# Editing a nanobody against the bacterial ribonuclease VapC

The target is the bacterial ribonuclease VapC: MTLVDTSVWLDHLRHRNGALVDLLGDDQVACHSFVVGELACGHLRNRREILSLLAALPQADVVEHDEALAFLATHGLPGMGLGWIDVHVLASAVLAGTTLWTLDGSLRRAAQRLRVAY

The starting binder is a nanobody, numbered sequentially along its chain: QVQLVESGGGVVQPGRSLRLSCAASGFTFYLSLMGWYRQAPGKQRELVASILEFFGKINYADSVKGRFTISRDNSKNTMYLQMNSLKPEDTAVYYCAKNPLDYDYDAEDYWGQGTQVTVSS

All structures and binding effects described here are computed, and none is measured.

## F to D at position 55, L to F at position 101

This candidate is disfavored by the calculation, so the starting design remains the running best. Binder F55 in CDR2 originally rests against target L24, L53 and L57, and binder L101 in CDR3 also meets target L53. The edited nanobody cannot be placed reliably. A charge among leucines is a plausible cause, although the two edits are not separated.

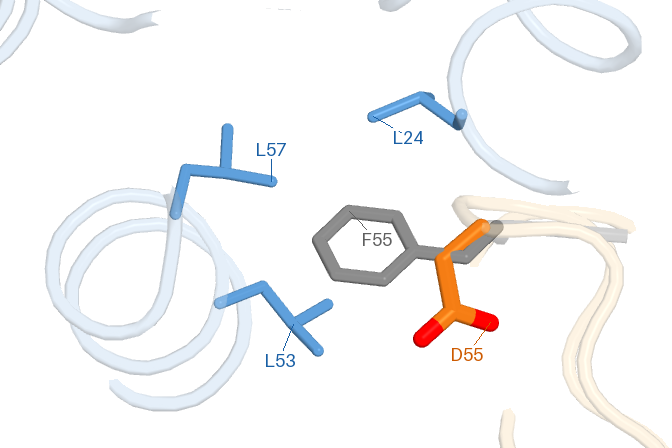
F to D at binder position 55, with the old side chain in gray, the new one in orange, and target L24, L53 and L57 in blue. Throughout, dashed lines are the polar contacts of just the one model drawn; only those that persist from model to model count as bonds in the text.

## D to P at position 102

Predicted binding is improved, and the edit is carried forward. The aspartate in CDR3 has no lasting partner on the target, whereas the proline lies against target A56. Its nonpolar ring suits the alanine methyl group and may also restrain the loop.

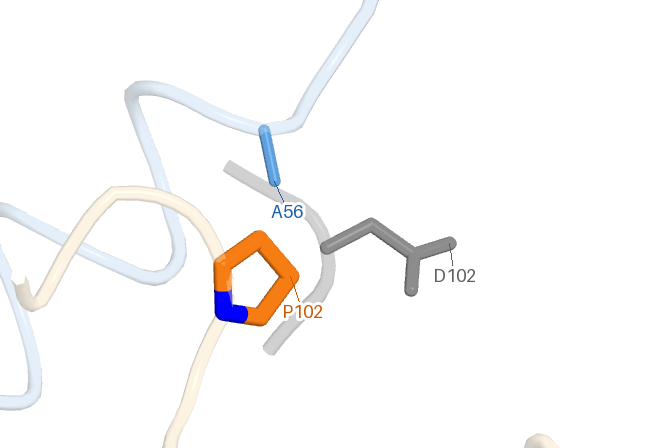
D to P at binder position 102, beside target A56.

## E to D at position 53, D to E at position 106

The pair gives a predicted gain and joins the running best. Binder position 53 in CDR2 forms a salt bridge with target R16 with either acid, and binder position 106 in CDR3 only grazes target R48 before and after. Both edits alter length while preserving charge, and the contacts do not explain the gain.

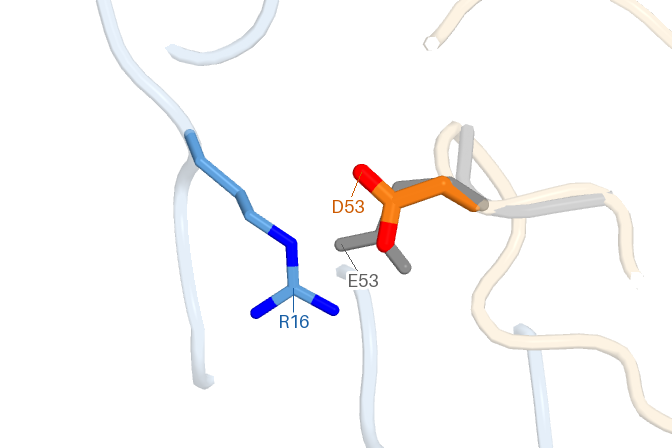
E to D at binder position 53, beside target R16.

## Y to V at position 103

Predicted binding is essentially unchanged, and the tyrosine stays. Binder Y103 in CDR3 covers target A55 and A56 and makes a backbone hydrogen bond to target S52. Valine touches target S52 and A56 without that bond. Binder P102 also loses target A56, and binder D104 loses its salt bridge to target R48, yet these losses carry no evident cost.

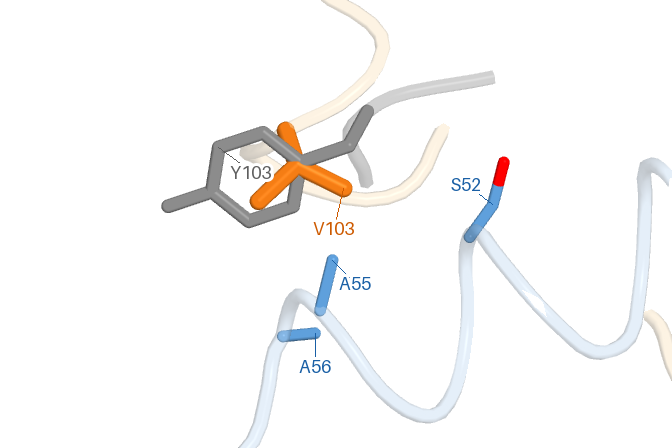
Y to V at binder position 103, with target S52, A55 and A56.

## A to G at position 107

This CDR3 edit is predicted to be harmless, but it brings no clear gain and is not kept. Both residues merely brush target R48, which suggests that the methyl group contributes little.

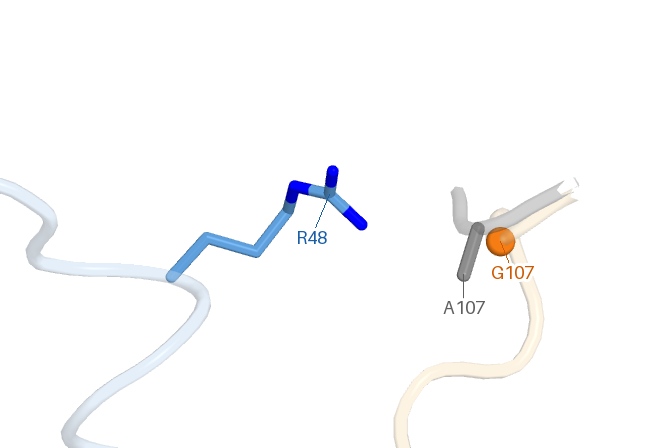
A to G at binder position 107, near target R48.

## D to A at position 104, E to M at position 106

Removing both CDR3 acids is predicted to destabilize the complex, and the running best stands. Binder D104 lies against target R48 in a salt bridge, with binder E106 at the fringe of the same arginine. Neither replacement holds a target contact. The lost charge pairing probably outweighs a new contact between binder F55 and target W9.

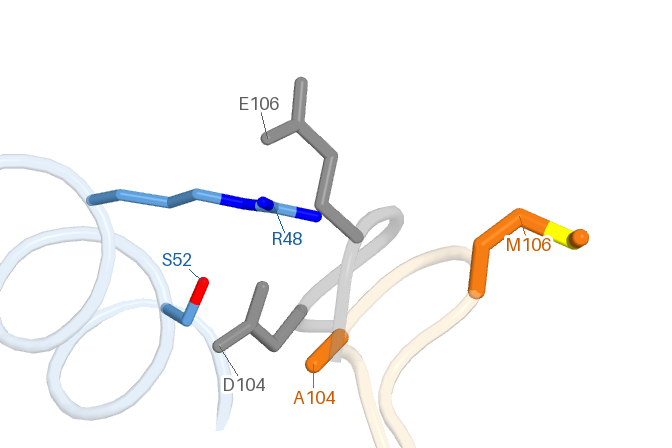
D to A at binder position 104 and E to M at position 106, with target R48 and S52.

## F to P at position 29, G to S at position 56, A to G at position 107

The calculation favors this candidate, which becomes the running best. Binder position 29 in CDR1 still lacks a steady contact, position 56 in CDR2 still skims target V21 and G25, and position 107 still skims target R48.

The changes appear elsewhere. Binder Y30 gains a hydrogen bond to target H12 and contact with target R16, and binder F55 reaches target A56. Meanwhile, binder T28 stops packing against target N46, binder D53 loses its salt bridge to target R16, and binder F54 loses its backbone hydrogen bond to target H12. The loops may settle differently, but no single edit can be credited.

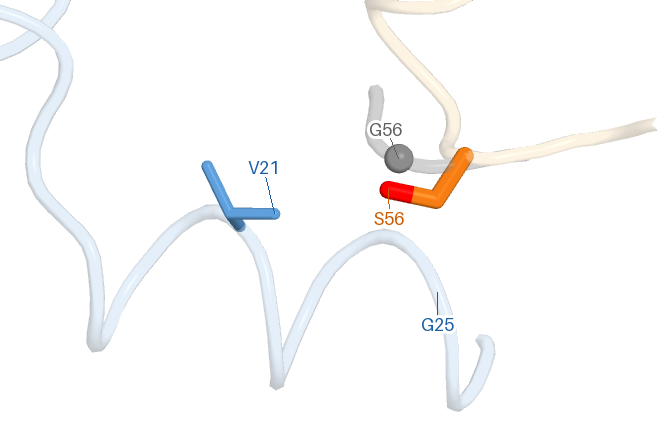
G to S at binder position 56, near target V21 and G25.

## L to N at position 52

A large predicted loss follows, and the leucine is retained. Binder L52 in CDR2 sits against target L53, while the asparagine candidate has no dependable bound arrangement. Because the two side chains are similar in size, polarity at a hydrophobic contact is the likely problem.

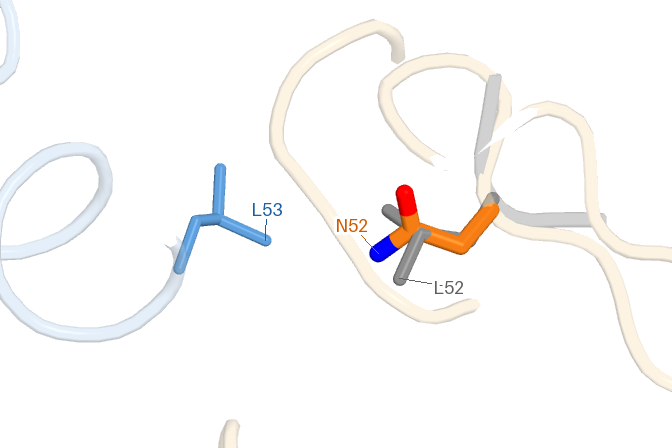
L to N at binder position 52, beside target L53.

## L to Y at position 31, L to Y at position 101, G to F at position 107

Predicted binding is reduced, and none of the edits is kept. Binder Y31 in CDR1 meets target N46, E49, I50 and L53, as the leucine does. Binder Y101 keeps target S52 and L53 but trades packing against target E49 for a hydrogen bond to its backbone. Binder F107 finds no steady partner.

Although binder Y105 reaches target R48, binder D104 no longer packs there, and binder Y30 loses target H12 and R16. The added bulk may displace these neighbors.

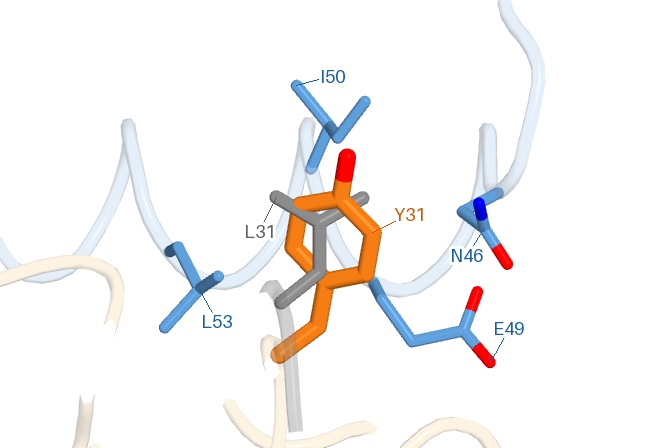
L to Y at binder position 31, with target N46, E49, I50 and L53.

## F to E at position 54, F to V at position 55, K to Y at position 57

These CDR2 edits are strongly disfavored by the calculation and are dropped. In the running best, binder F54 contacts target W9 and L53, and binder F55 covers target L24, L53, A56 and L57. Binder K57 forms a salt bridge with target D27 and a hydrogen bond to the backbone of target G25. No reliable complex emerges after editing, plausibly because both phenyl rings and the positive charge disappear together.

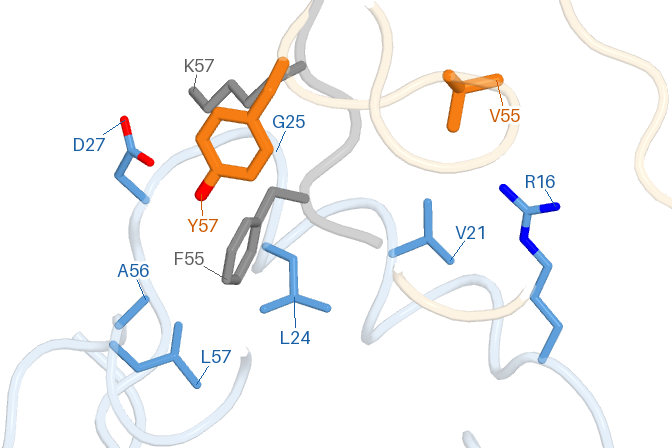
K to Y at binder position 57 and F to V at position 55, laid onto the earlier design's pose, with target residues including L24, G25, D27 and L57.

## Y to W at position 30, L to M at position 52, E to W at position 106

The combination is predicted to be harmful and is set aside. Binder W30 touches target H12 and L13, giving up the tyrosine's hydrogen bond to target H12 and its contact with target R16. Binder M52 keeps target L53, and binder W106 leans on target R48, but binder F55 loses target L24. The new packing apparently fails to compensate.

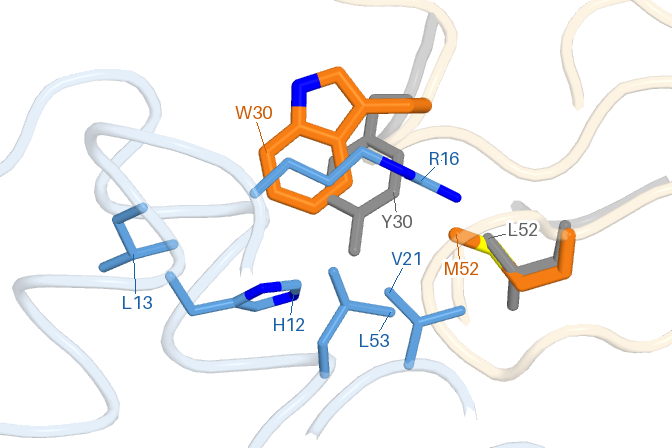
Y to W at binder position 30 and L to M at position 52, with target H12, L13, R16, V21 and L53.

## F to G at position 54, D to F at position 104

Predicted binding is sharply reduced, leaving the running best in place. The edits remove the binder ring that meets target W9 and L53 and the acid that pairs with target R48. Either loss could matter, and the candidate's placement is too uncertain to assign new contacts.

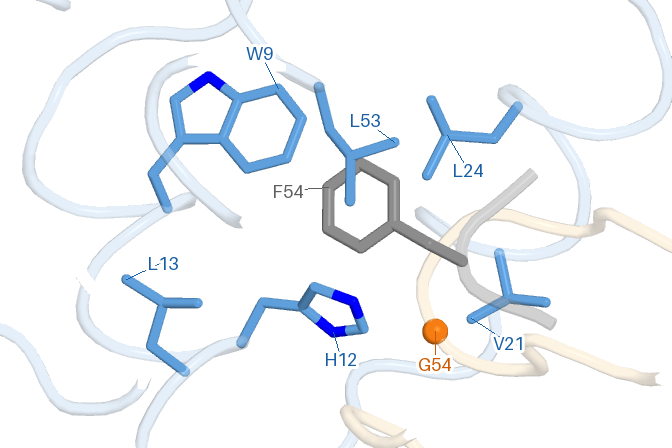
F to G at binder position 54, with target residues including W9, H12 and L53.

## Y to M at position 103, D to W at position 104

This pair is predicted to destabilize the complex greatly and is discarded. Binder M103 keeps target A56 but not A55, and binder W104 meets target S52 in place of the salt bridge to target R48. Binder Y30, F55 and L101 also lose target R16, L24 and E49, respectively, suggesting a disturbance that spreads beyond CDR3.

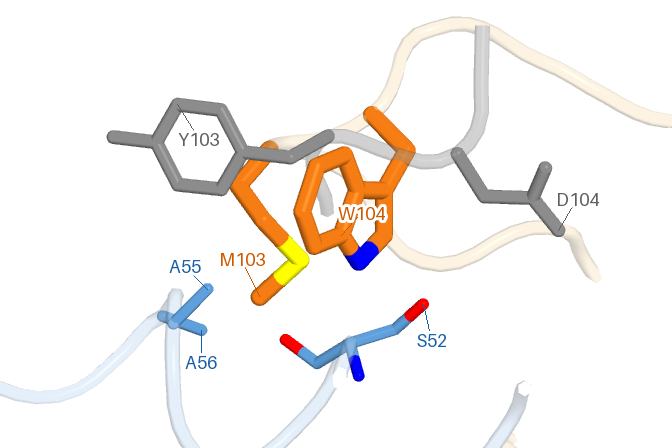
Y to M at binder position 103 and D to W at position 104, with the old binder laid onto the new pose beside target S52, A55 and A56.

## F to Y at position 54

The added hydroxyl brings a large predicted loss, so phenylalanine stays. Binder F54 nestles against target W9 and L53, whereas the tyrosine candidate cannot be positioned with confidence. This mostly hydrophobic site may offer neither room nor a hydrogen-bond partner for the hydroxyl.

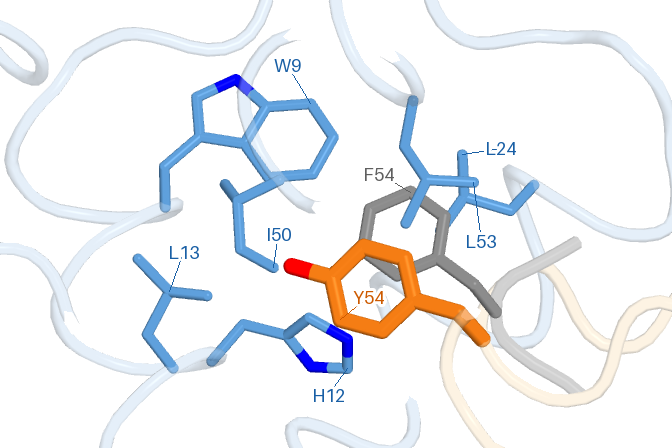
F to Y at binder position 54, with target W9, H12, L13, L24, I50 and L53.

## D to E at position 53, S to G at position 56, E to D at position 106

Restoring these starting residues is disfavored by the calculation, and the running best holds. All three have marginal target contact at most, before and after. Binder F54 gains target H12, but binder Y30 and D104 lose their packing against target R16 and R48, respectively, so the effect may be indirect.

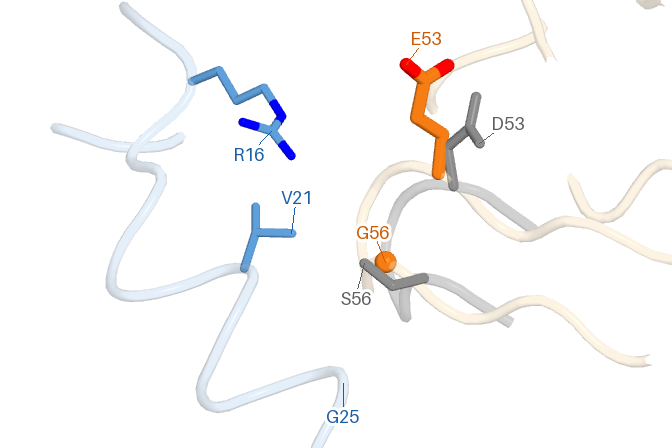
S to G at binder position 56 and D to E at position 53, with target R16, V21 and G25.

## F to M at position 55, Y to L at position 103

The predicted loss is large, and both aromatic residues are retained. Binder M55 keeps target L24, L53 and L57 but misses A56, while binder L103 still meets target A55 and A56. Binder F54 gains target H12 and L13, and binder S56 gains target L24, but binder Y30 and D104 stop packing against their target arginines. Flat rings may fit better, though the contacts do not fully explain so large an effect.

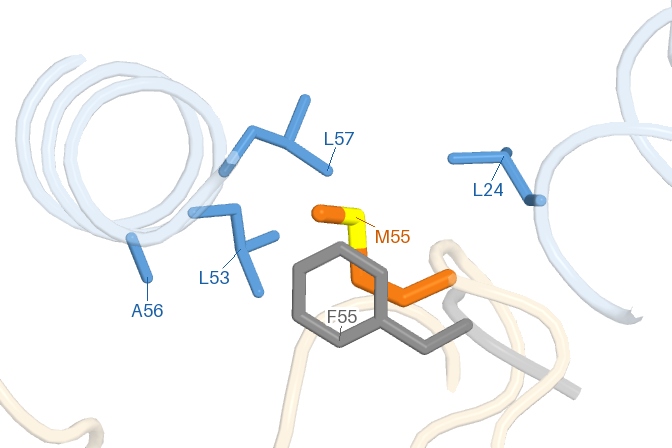
F to M at binder position 55, with target L24, L53, A56 and L57.

## M to L at position 34, P to A at position 100

Together these edits are predicted to stabilize the complex, and both are carried forward. Neither binder position 34 in CDR1 nor position 100 in CDR3 steadily touches the target, before or after. The contacts offer no explanation, although a change in internal packing or loop shape is possible.

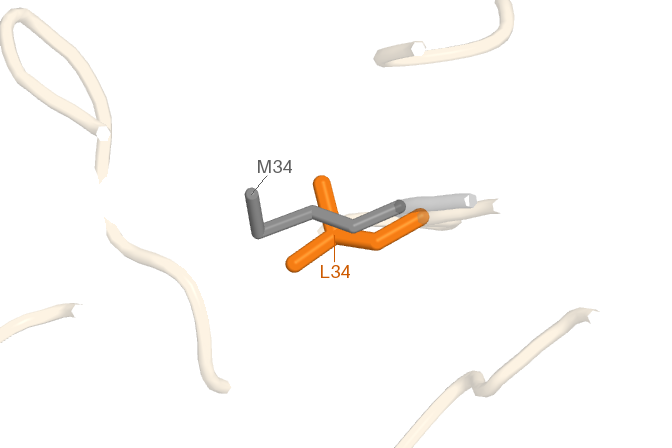
M to L at binder position 34, with no target residue close enough to be drawn.

## Y to D at position 30, Y to M at position 103

Predicted binding is reduced, and neither edit is adopted. Binder D30 loses the tyrosine's hydrogen bond to target H12 and its contact with target R16, whereas binder M103 preserves contact with target A55 and A56. The short aspartate is the more visible suspect, but its effect is not isolated.

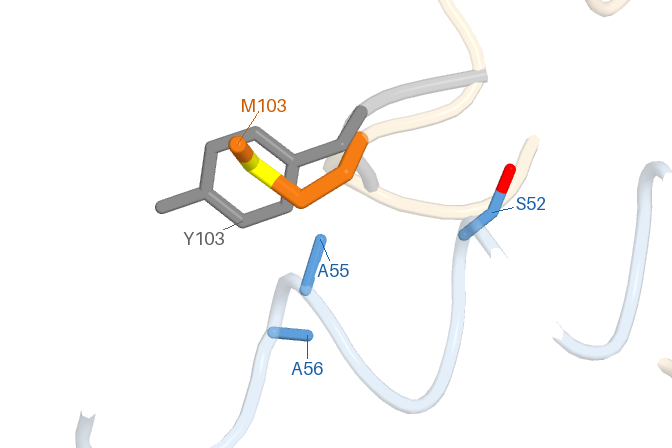
Y to M at binder position 103, with target S52, A55 and A56.

## The final design and what the predictions favor

The overall best is the candidate that introduces binder L34 and A100: QVQLVESGGGVVQPGRSLRLSCAASGFTPYLSLLGWYRQAPGKQRELVASILDFFSKINYADSVKGRFTISRDNSKNTMYLQMNSLKPEDTAVYYCAKNALPYDYEGEDYWGQGTQVTVSS

It also carries P29, D53, S56, P102, E106 and G107. Its predicted binding is greatly improved over the start, with moderate confidence in the modelled interface.

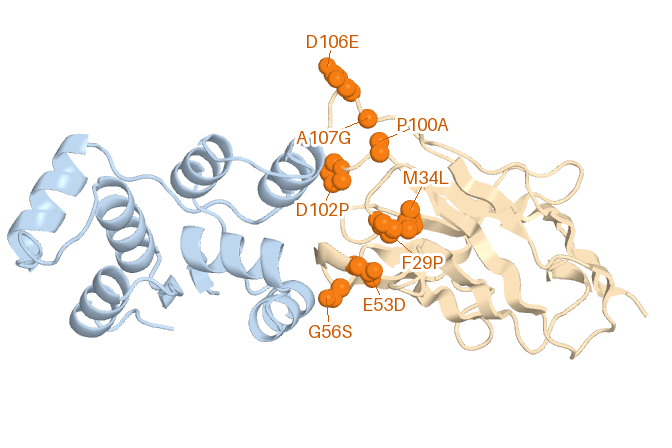
The final complex, with the target in pale blue, the binder in pale orange and side chains that differ from the start as orange spheres.

The predictions favor a hydrophobic center in which binder L31, L52, F54, F55 and L101 surround target L53. Single edits give the clearest support for leucine at binder position 52 and phenylalanine at 54. Around this center, the favored design has hydrogen bonds from binder T28 to target N46 and binder Y30 to target H12, salt bridges from binder K57 to target D27 and binder D104 to target R48, and binder Y103 over target A55 and A56. Valine is tolerated at binder position 103 in an earlier design.

The predicted gains come from positions with little or peripheral target contact, leaving the central residues intact. The calculation argues against adding polarity to the center, and it disfavors every candidate that replaces binder Y30, F55 or D104, although those edits always come with others.